# Tuning a minibinder against a DUF1326 protein

The target is a DUF1326 domain-containing protein, possibly a single domain of it, with this sequence: MSWEISGTYVGSCTCQLICPCPVDGLPTGPDGECRGLNVFHIASGKMDDTDLSGVDFAFANWFPSHLTAGGWKVGAVVDDAASDAQVRALGSILRGEAGGPFGDLAALYGEWLGLERAGVKFSGGDTPAGSVADRVVITFEPLPGPDGGVTTVKNAMYGFAPEFQIGKGTGHPDLFGLAFDGVYGETSDFSFASEMAEGAPKGRG

Its site comprises a strand (T151 to K154), the glycine- and proline-rich loop before it, the loop after it, and a largely hydrophobic loop from I18 to L26.

Our 76-residue minibinder starts as: PKYLVAWNEGSDLIQVYELNEDGELELIAEFDNASELPGYGEVIDVEVIPDEDAVRIIFRNPETGKETVLEIPLFR

Here is the predicted structure of the unmutated complex.
């Protein structure tokens, strides 16, 4: 199977700024665990003959310690406008059955919580946001610098992008029973494929 | 060592964090006057060189378009 997806995402989790998870540090949220949600907009994508362009999806996760210790609980919600073929293709990708970065990430899954359909919407711009089932679950507010500019983190080893803008990712998601109050937020472009270029960050979805 | 860099793109502020032995981020370096170097211009990028324990700060002179690289070791 051959696949690729690229676009933009917005994410939040229970860690404090600056989140240590991109370098496999211990989560700084309650109880040393991480609960997170990322809403993805696929600007361009395909799997074999199935076009994935324009599909929005949410990816919910929990892990009990640092990222690479594994034991993750993971679930996905795919926008209900997606066709049955699109949902099957994306589900195969996210379960790690089609290789690539989600194949690597799936080695860390302790439990797949399922895939559901509901309204999922990504909204872009300077303050990206994501909604699931007609509820806003992430609102991103950039972390201003001394002169009011945005703050970018670089040299991430794990996560969905090697560089990303950081800020507050507020919301109260409750997908698959993984309820949390968002604290840390990030947004960036993503580009994943079934075969990644050499030197790409490891352990990334 | 695992490093993260936080860079405010509208200012001179560059902060380098290292993951310590306890799994926590520690601020190990801060550069708040990098753009004041004569003739270097504005900071346009920051790169971590993990194998060399160093950071590269890339400047562009807005009048000439010339790019200059300053490499700073991260020894403590």

The binder's first strand pairs with the target strand through backbone hydrogen bonds. Everything said here about structures and binding comes from computational prediction rather than measurement. Each mutant is compared with the parent sequence, the best design so far. Below, target residues are labelled as such, and all others belong to the binder.

## A6L and Y17L

A6, in the first strand, only grazes target I18 and T151 to V153, while Y17, in the second, rests on target I18. With leucine at both positions, is binding up, down or flat?

Prediction: Up, and both mutations enter the parent sequence. L6 packs against target I18 and V153, L17 keeps the tyrosine's partner, and L4 gains target A156. Leucine plausibly fills space that alanine leaves empty, though either mutation could be responsible.

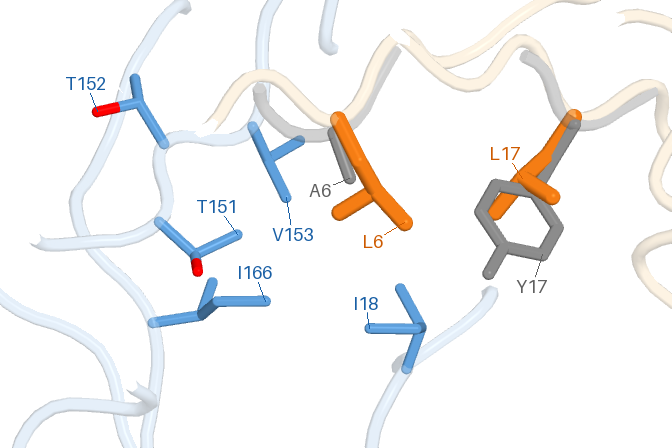
A6L and Y17L beside target I18 and V153, with old side chains gray, new ones orange and target residues blue. These views use one predicted model apiece and draw its polar contacts as dashes; the description keeps to bonds found in a majority of the models.

## K2G and S11M

K2, in the first strand, lies against target V23 and M157, and loop residue S11 brushes target D147. What do K2G and S11M do to affinity?

Prediction: They reduce it sharply. No reliable pose emerges. Glycine removes the lysine's packing surface and may loosen the strand, but methionine could contribute too.

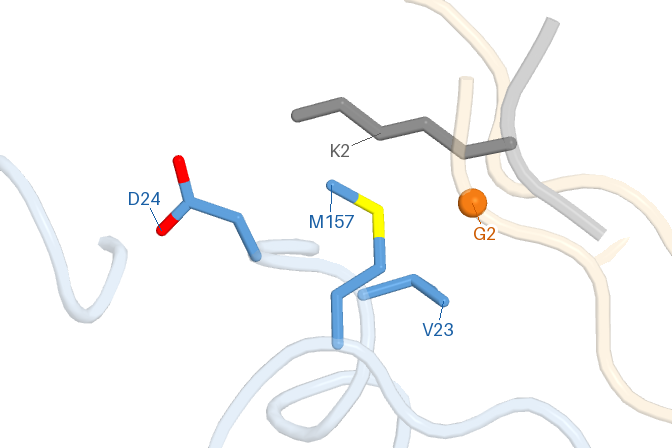
K2G overlaid on the parent's pose, near target V23, D24 and M157.

## S11A

S11 makes only glancing contact with target D147. How does removing its hydroxyl with S11A affect binding?

Prediction: It impairs binding. A11 settles against target P146, but L13 loses that proline and N8 loses target G145. The polar serine may help seat this loop.

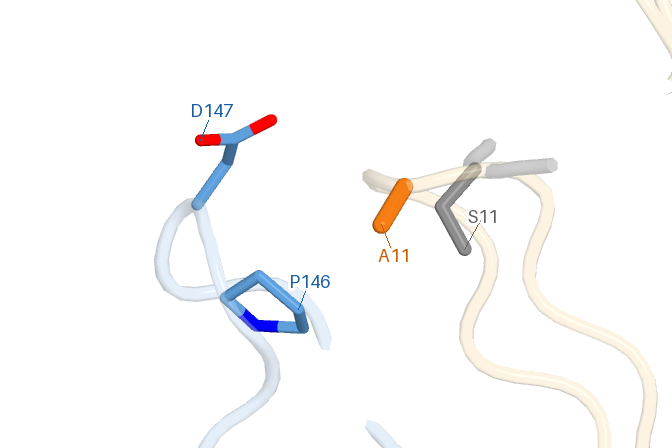
S11A beside target P146 and D147.

## N8Q and E9P

N8 ends the first strand and hydrogen-bonds to the backbone of target G149 and V150. E9 bonds to target T152 and, backbone to backbone, to target V150. Is binding better or worse with N8Q and E9P?

Prediction: Much worse, most likely. Q8 still lies along the target loop and P9 hardly reaches it, and those hydrogen bonds disappear. Proline has no amide hydrogen to donate, and glutamine may be too long for asparagine's geometry.

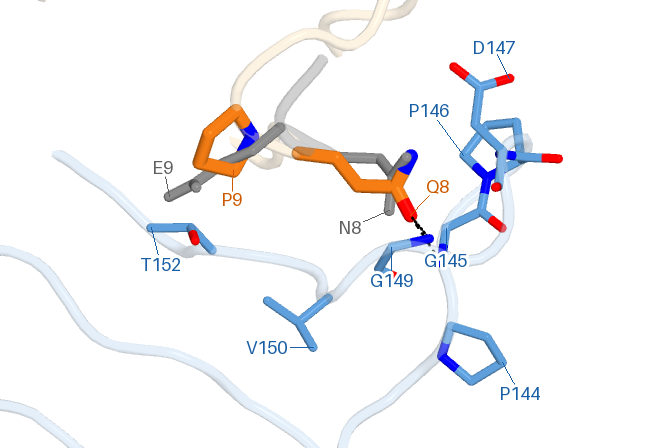
N8Q and E9P near target G145, G149, V150 and T152.

## L4W

L4, in the first strand, nestles among target P22, V23, V153 and A156. What does L4W do to the interaction?

Prediction: It loosens it greatly. The binder cannot be placed with confidence, probably because the indole ring is too bulky for this hydrophobic hollow.

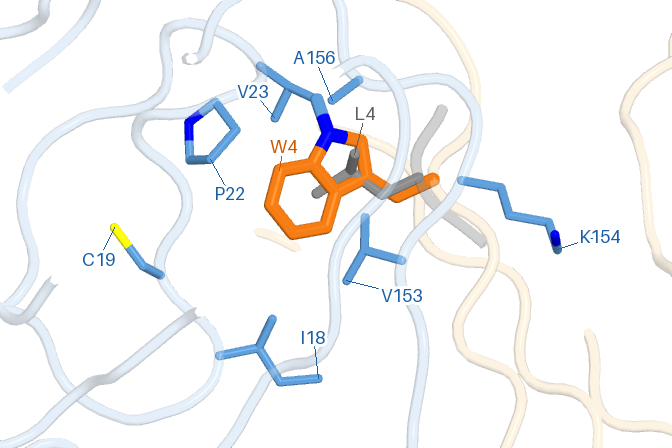
L4W among target P22, V23, V153 and A156.

## L6D, L25V and D45W

L6 contacts target I18 and V153, third-strand L25 contacts target I18 and P20, and fourth-strand D45 forms a salt bridge with target K154. Do L6D, L25V and D45W raise binding?

Prediction: They don't; they lower it steeply. No convincing complex forms. A charge in a nonpolar patch, a shortened side chain and a lost salt bridge are all plausible causes.

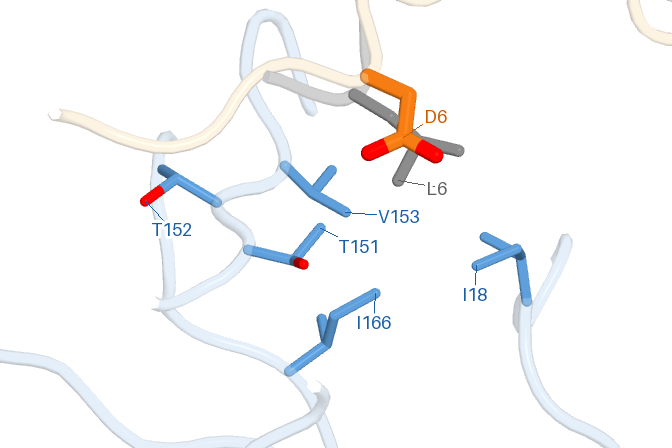
L6D overlaid on the parent's pose, near target I18 and V153.

## N61D

N61, in the fifth strand, has no lasting contact with the target. After N61D, is binding up, down or flat?

Prediction: About flat, so the parent sequence stays. D61 has no steady partner either, which may explain the tolerance. Elsewhere, L4 loses target A156, and D45 sits near the similarly charged target E163.

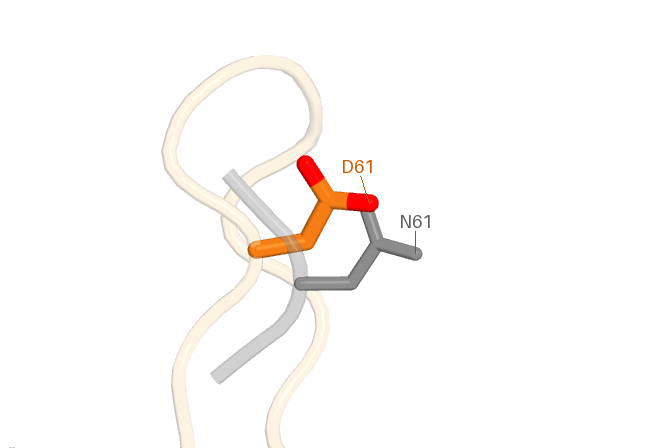
N61D, with no target residue close enough to draw.

## K2L

K2 leans on target V23 and M157. What does the hydrophobic replacement K2L do to affinity?

Prediction: It reduces it severely. There is no dependable pose to inspect. Lysine's long, unbranched chain or its charge may matter here, since hydrophobicity alone seems insufficient.

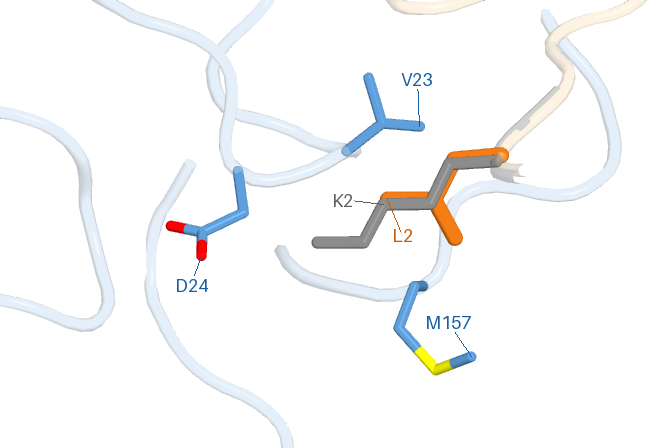
K2L near target V23, D24 and M157.

## L17D

L17 covers target I18 from the second strand. How does L17D affect binding?

Prediction: It impairs binding badly. The pose becomes uncertain, likely because a carboxylate gives up water to sit against isoleucine and gets no polar partner in return.

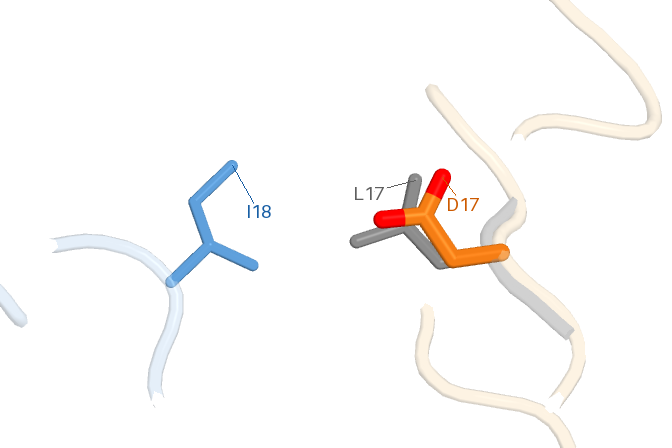
L17D beside target I18.

## L4F, L19S and V46L

L4 occupies the hollow by target V23, second-strand L19 meets target V23 and G25, and fourth-strand V46 skims target K154. Does binding get worse or better with L4F, L19S and V46L?

Prediction: Far worse, most likely. No trustworthy pose results. Phenylalanine may crowd the hollow while serine gives up hydrophobic contact, but the three effects cannot be separated.

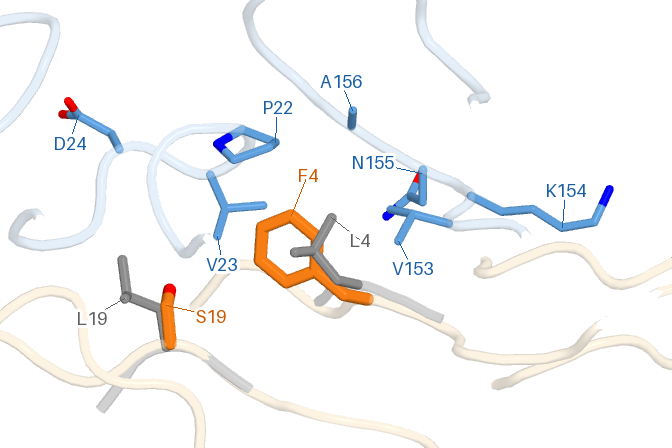
L4F and L19S overlaid on the parent's pose, near target P22, V23 and V153.

## K2R, L4I and V48Q

K2 and L4 both touch target V23, and V48, in the fourth strand, rests on target N155. What do K2R, L4I and V48Q do to the interaction?

Prediction: They loosen it considerably. R2 gains a salt bridge to target D24, and Q48 a hydrogen bond to target N155. However, the pose shifts, I4 misses target P22 and A156, and G23 loses its backbone bond to target L26. New polar contacts apparently cannot offset the poorer fit.

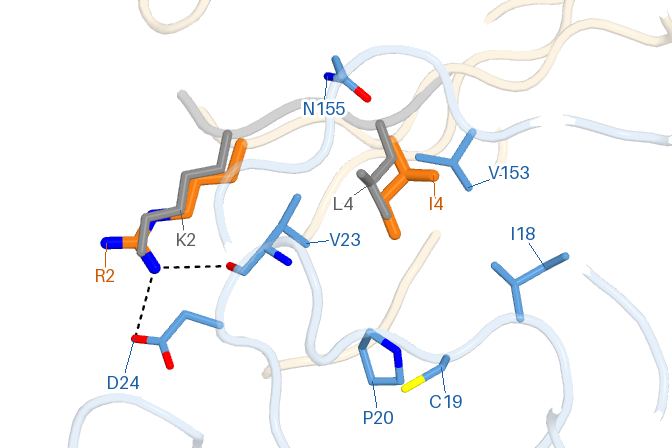
L4I and K2R near target V23, D24 and V153.

## V5I

V5, in the first strand, pairs its backbone with that of target K154. Does V5I raise binding?

Prediction: It does, and V5I joins the parent sequence. I5 keeps the hydrogen bond and now also packs against target K154. The extra carbon probably reaches the lysine's aliphatic stem, outweighing any repulsion as D45 nears target E163.

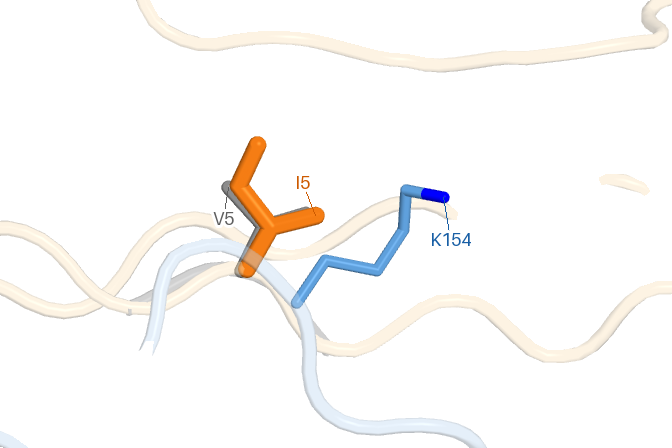
V5I beside target K154.

## K2R, D45L and V46E

K2 touches target V23 and M157. D45 pairs with target K154 near target E163, and V46 grazes the same lysine. After K2R, D45L and V46E, is binding up, down or flat?

Prediction: Far down. R2 adds a salt bridge to target D24, but L45 trades its bridge for packing against target N155, E46 finds no steady partner, and L13 loses target P146. The lost bridge is one suspect among several.

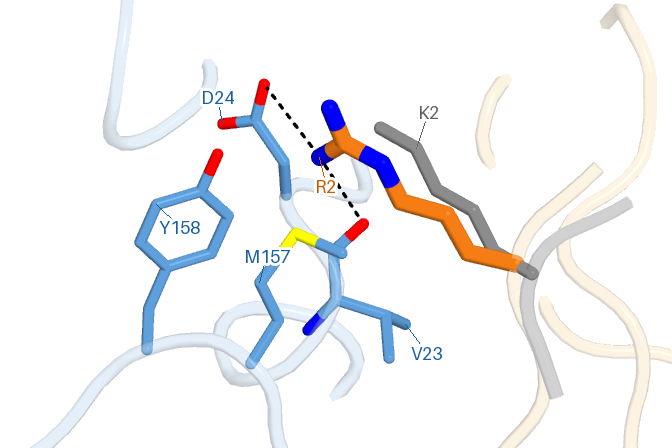
K2R near target V23, D24 and M157.

## S11A with I5 in place

In the current parent sequence, S11 rests against target P146 and D147. What does S11A do to affinity here?

Prediction: It reduces it. A11 retains only the proline contact, suggesting that serine is the better neighbour for target D147.

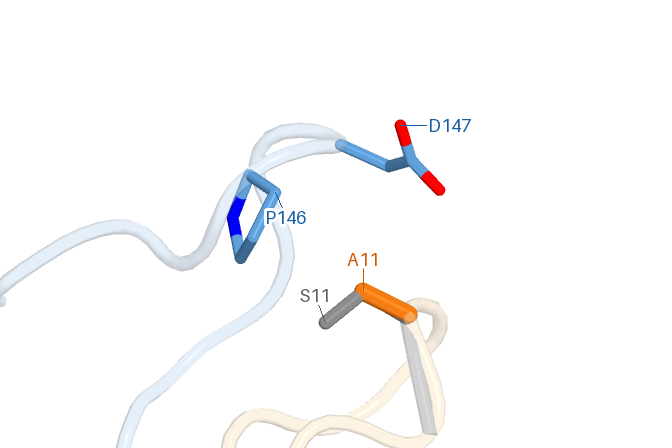
S11A next to target P146 and D147.

## W7L, G10K and V48M

First-strand W7 pairs its backbone with target T152 and lies on target K154. Loop residue G10 brushes target D147, and V48 contacts target N155. How do W7L, G10K and V48M affect binding?

Prediction: They enhance it, and all three are carried forward. L7 and M48 keep the old contacts, while K10 stretches along target D147, G148 and G149. S11 gains a hydrogen bond to the backbone of target D147, and L4 and L6 add packing, though N8 loses its bond to target G149. Better loop coverage may explain the gain, but no mutation is tested alone.

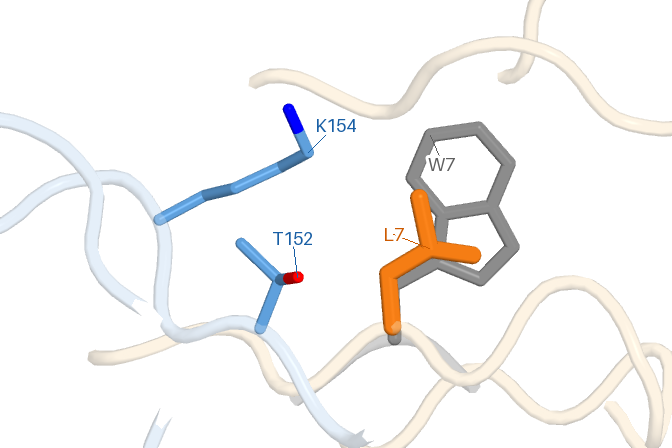
W7L beside target T152 and K154.

## S11A and F31Y

S11 now bonds to the backbone of target D147, whereas third-strand F31 has no stable target contact. Is binding better or worse with S11A and F31Y?

Prediction: Much worse, most likely. Neither new residue holds the target, N8 loses its bonds to target G148 and V150, and L4 loses target P22. Removing the hydroxyl may unsettle the loop, although F31Y could add to the damage.

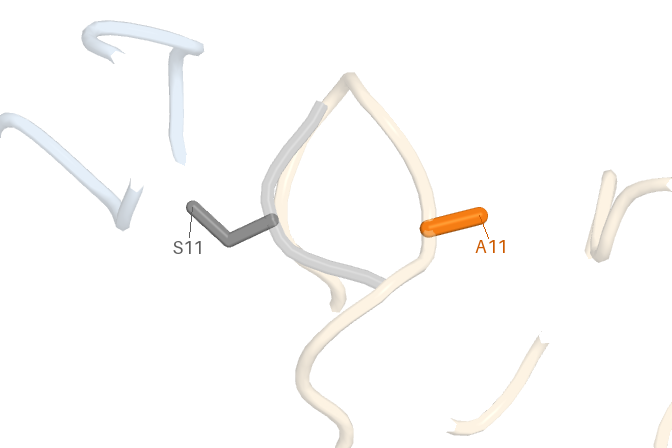
S11A with the parent overlaid on the mutant's pose and no target residue close enough to draw.

## S11A and E24G

S11 holds the backbone of target D147, and third-strand E24 lacks a regular target partner. What do S11A and E24G do to the interaction?

Prediction: They loosen it markedly. Neither replacement keeps a steady contact, and L4, L6 and N8 lose target P22, T151 and V150, respectively. Glycine may weaken its strand, compounding the missing hydroxyl.

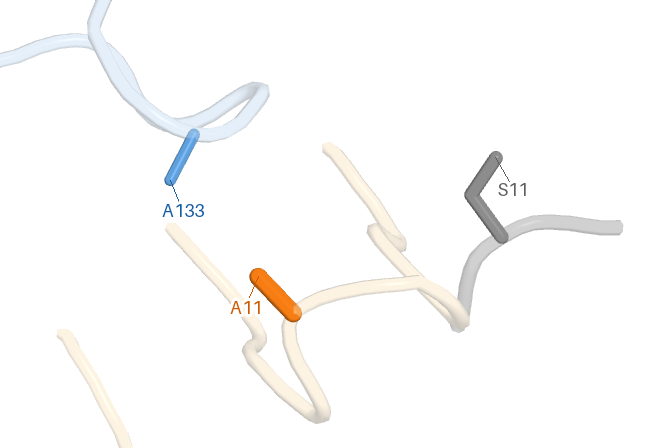
S11A near target A133, with the parent overlaid on the mutant's pose.

## What this target wants

The best design carries V5I, A6L, W7L, G10K, Y17L and V48M, and is predicted to bind far better than the start: PKYLILLNEKSDLIQVLELNEDGELELIAEFDNASELPGYGEVIDVEMIPDEDAVRIIFRNPETGKETVLEIPLFR

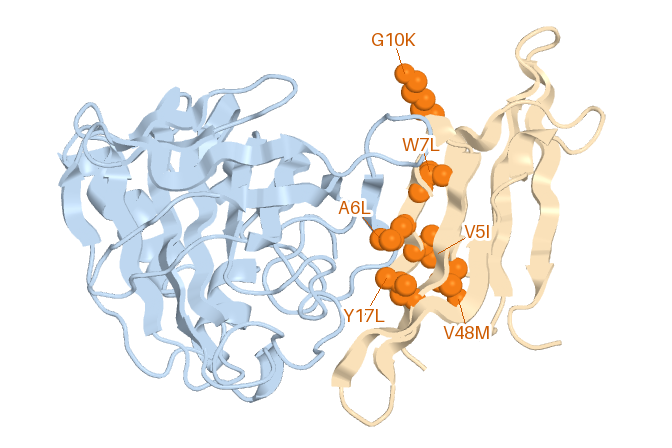
The final complex, with the target pale blue, the binder pale orange and side chains that differ from the start as orange spheres.

The predictions favor a first strand that pairs with target T152 and K154 and presents aliphatic side chains: leucine at positions 4 and 6, and isoleucine at 5. Leucines at 17, 19 and 25 extend this surface over the target's hydrophobic loop.

Around that core, they favor lysine at 2, asparagine at 8 and serine at 11, the latter two bonding to the target's loop backbone, with D45 opposite target K154. L7, K10 and M48 are supported only as a group.

They argue against aromatic bulk at 4, aspartate facing target I18, leucine at 2 and alanine at 11, and less certainly against proline at 9. An added salt bridge is no guarantee of better predicted binding when existing contacts are lost along the way.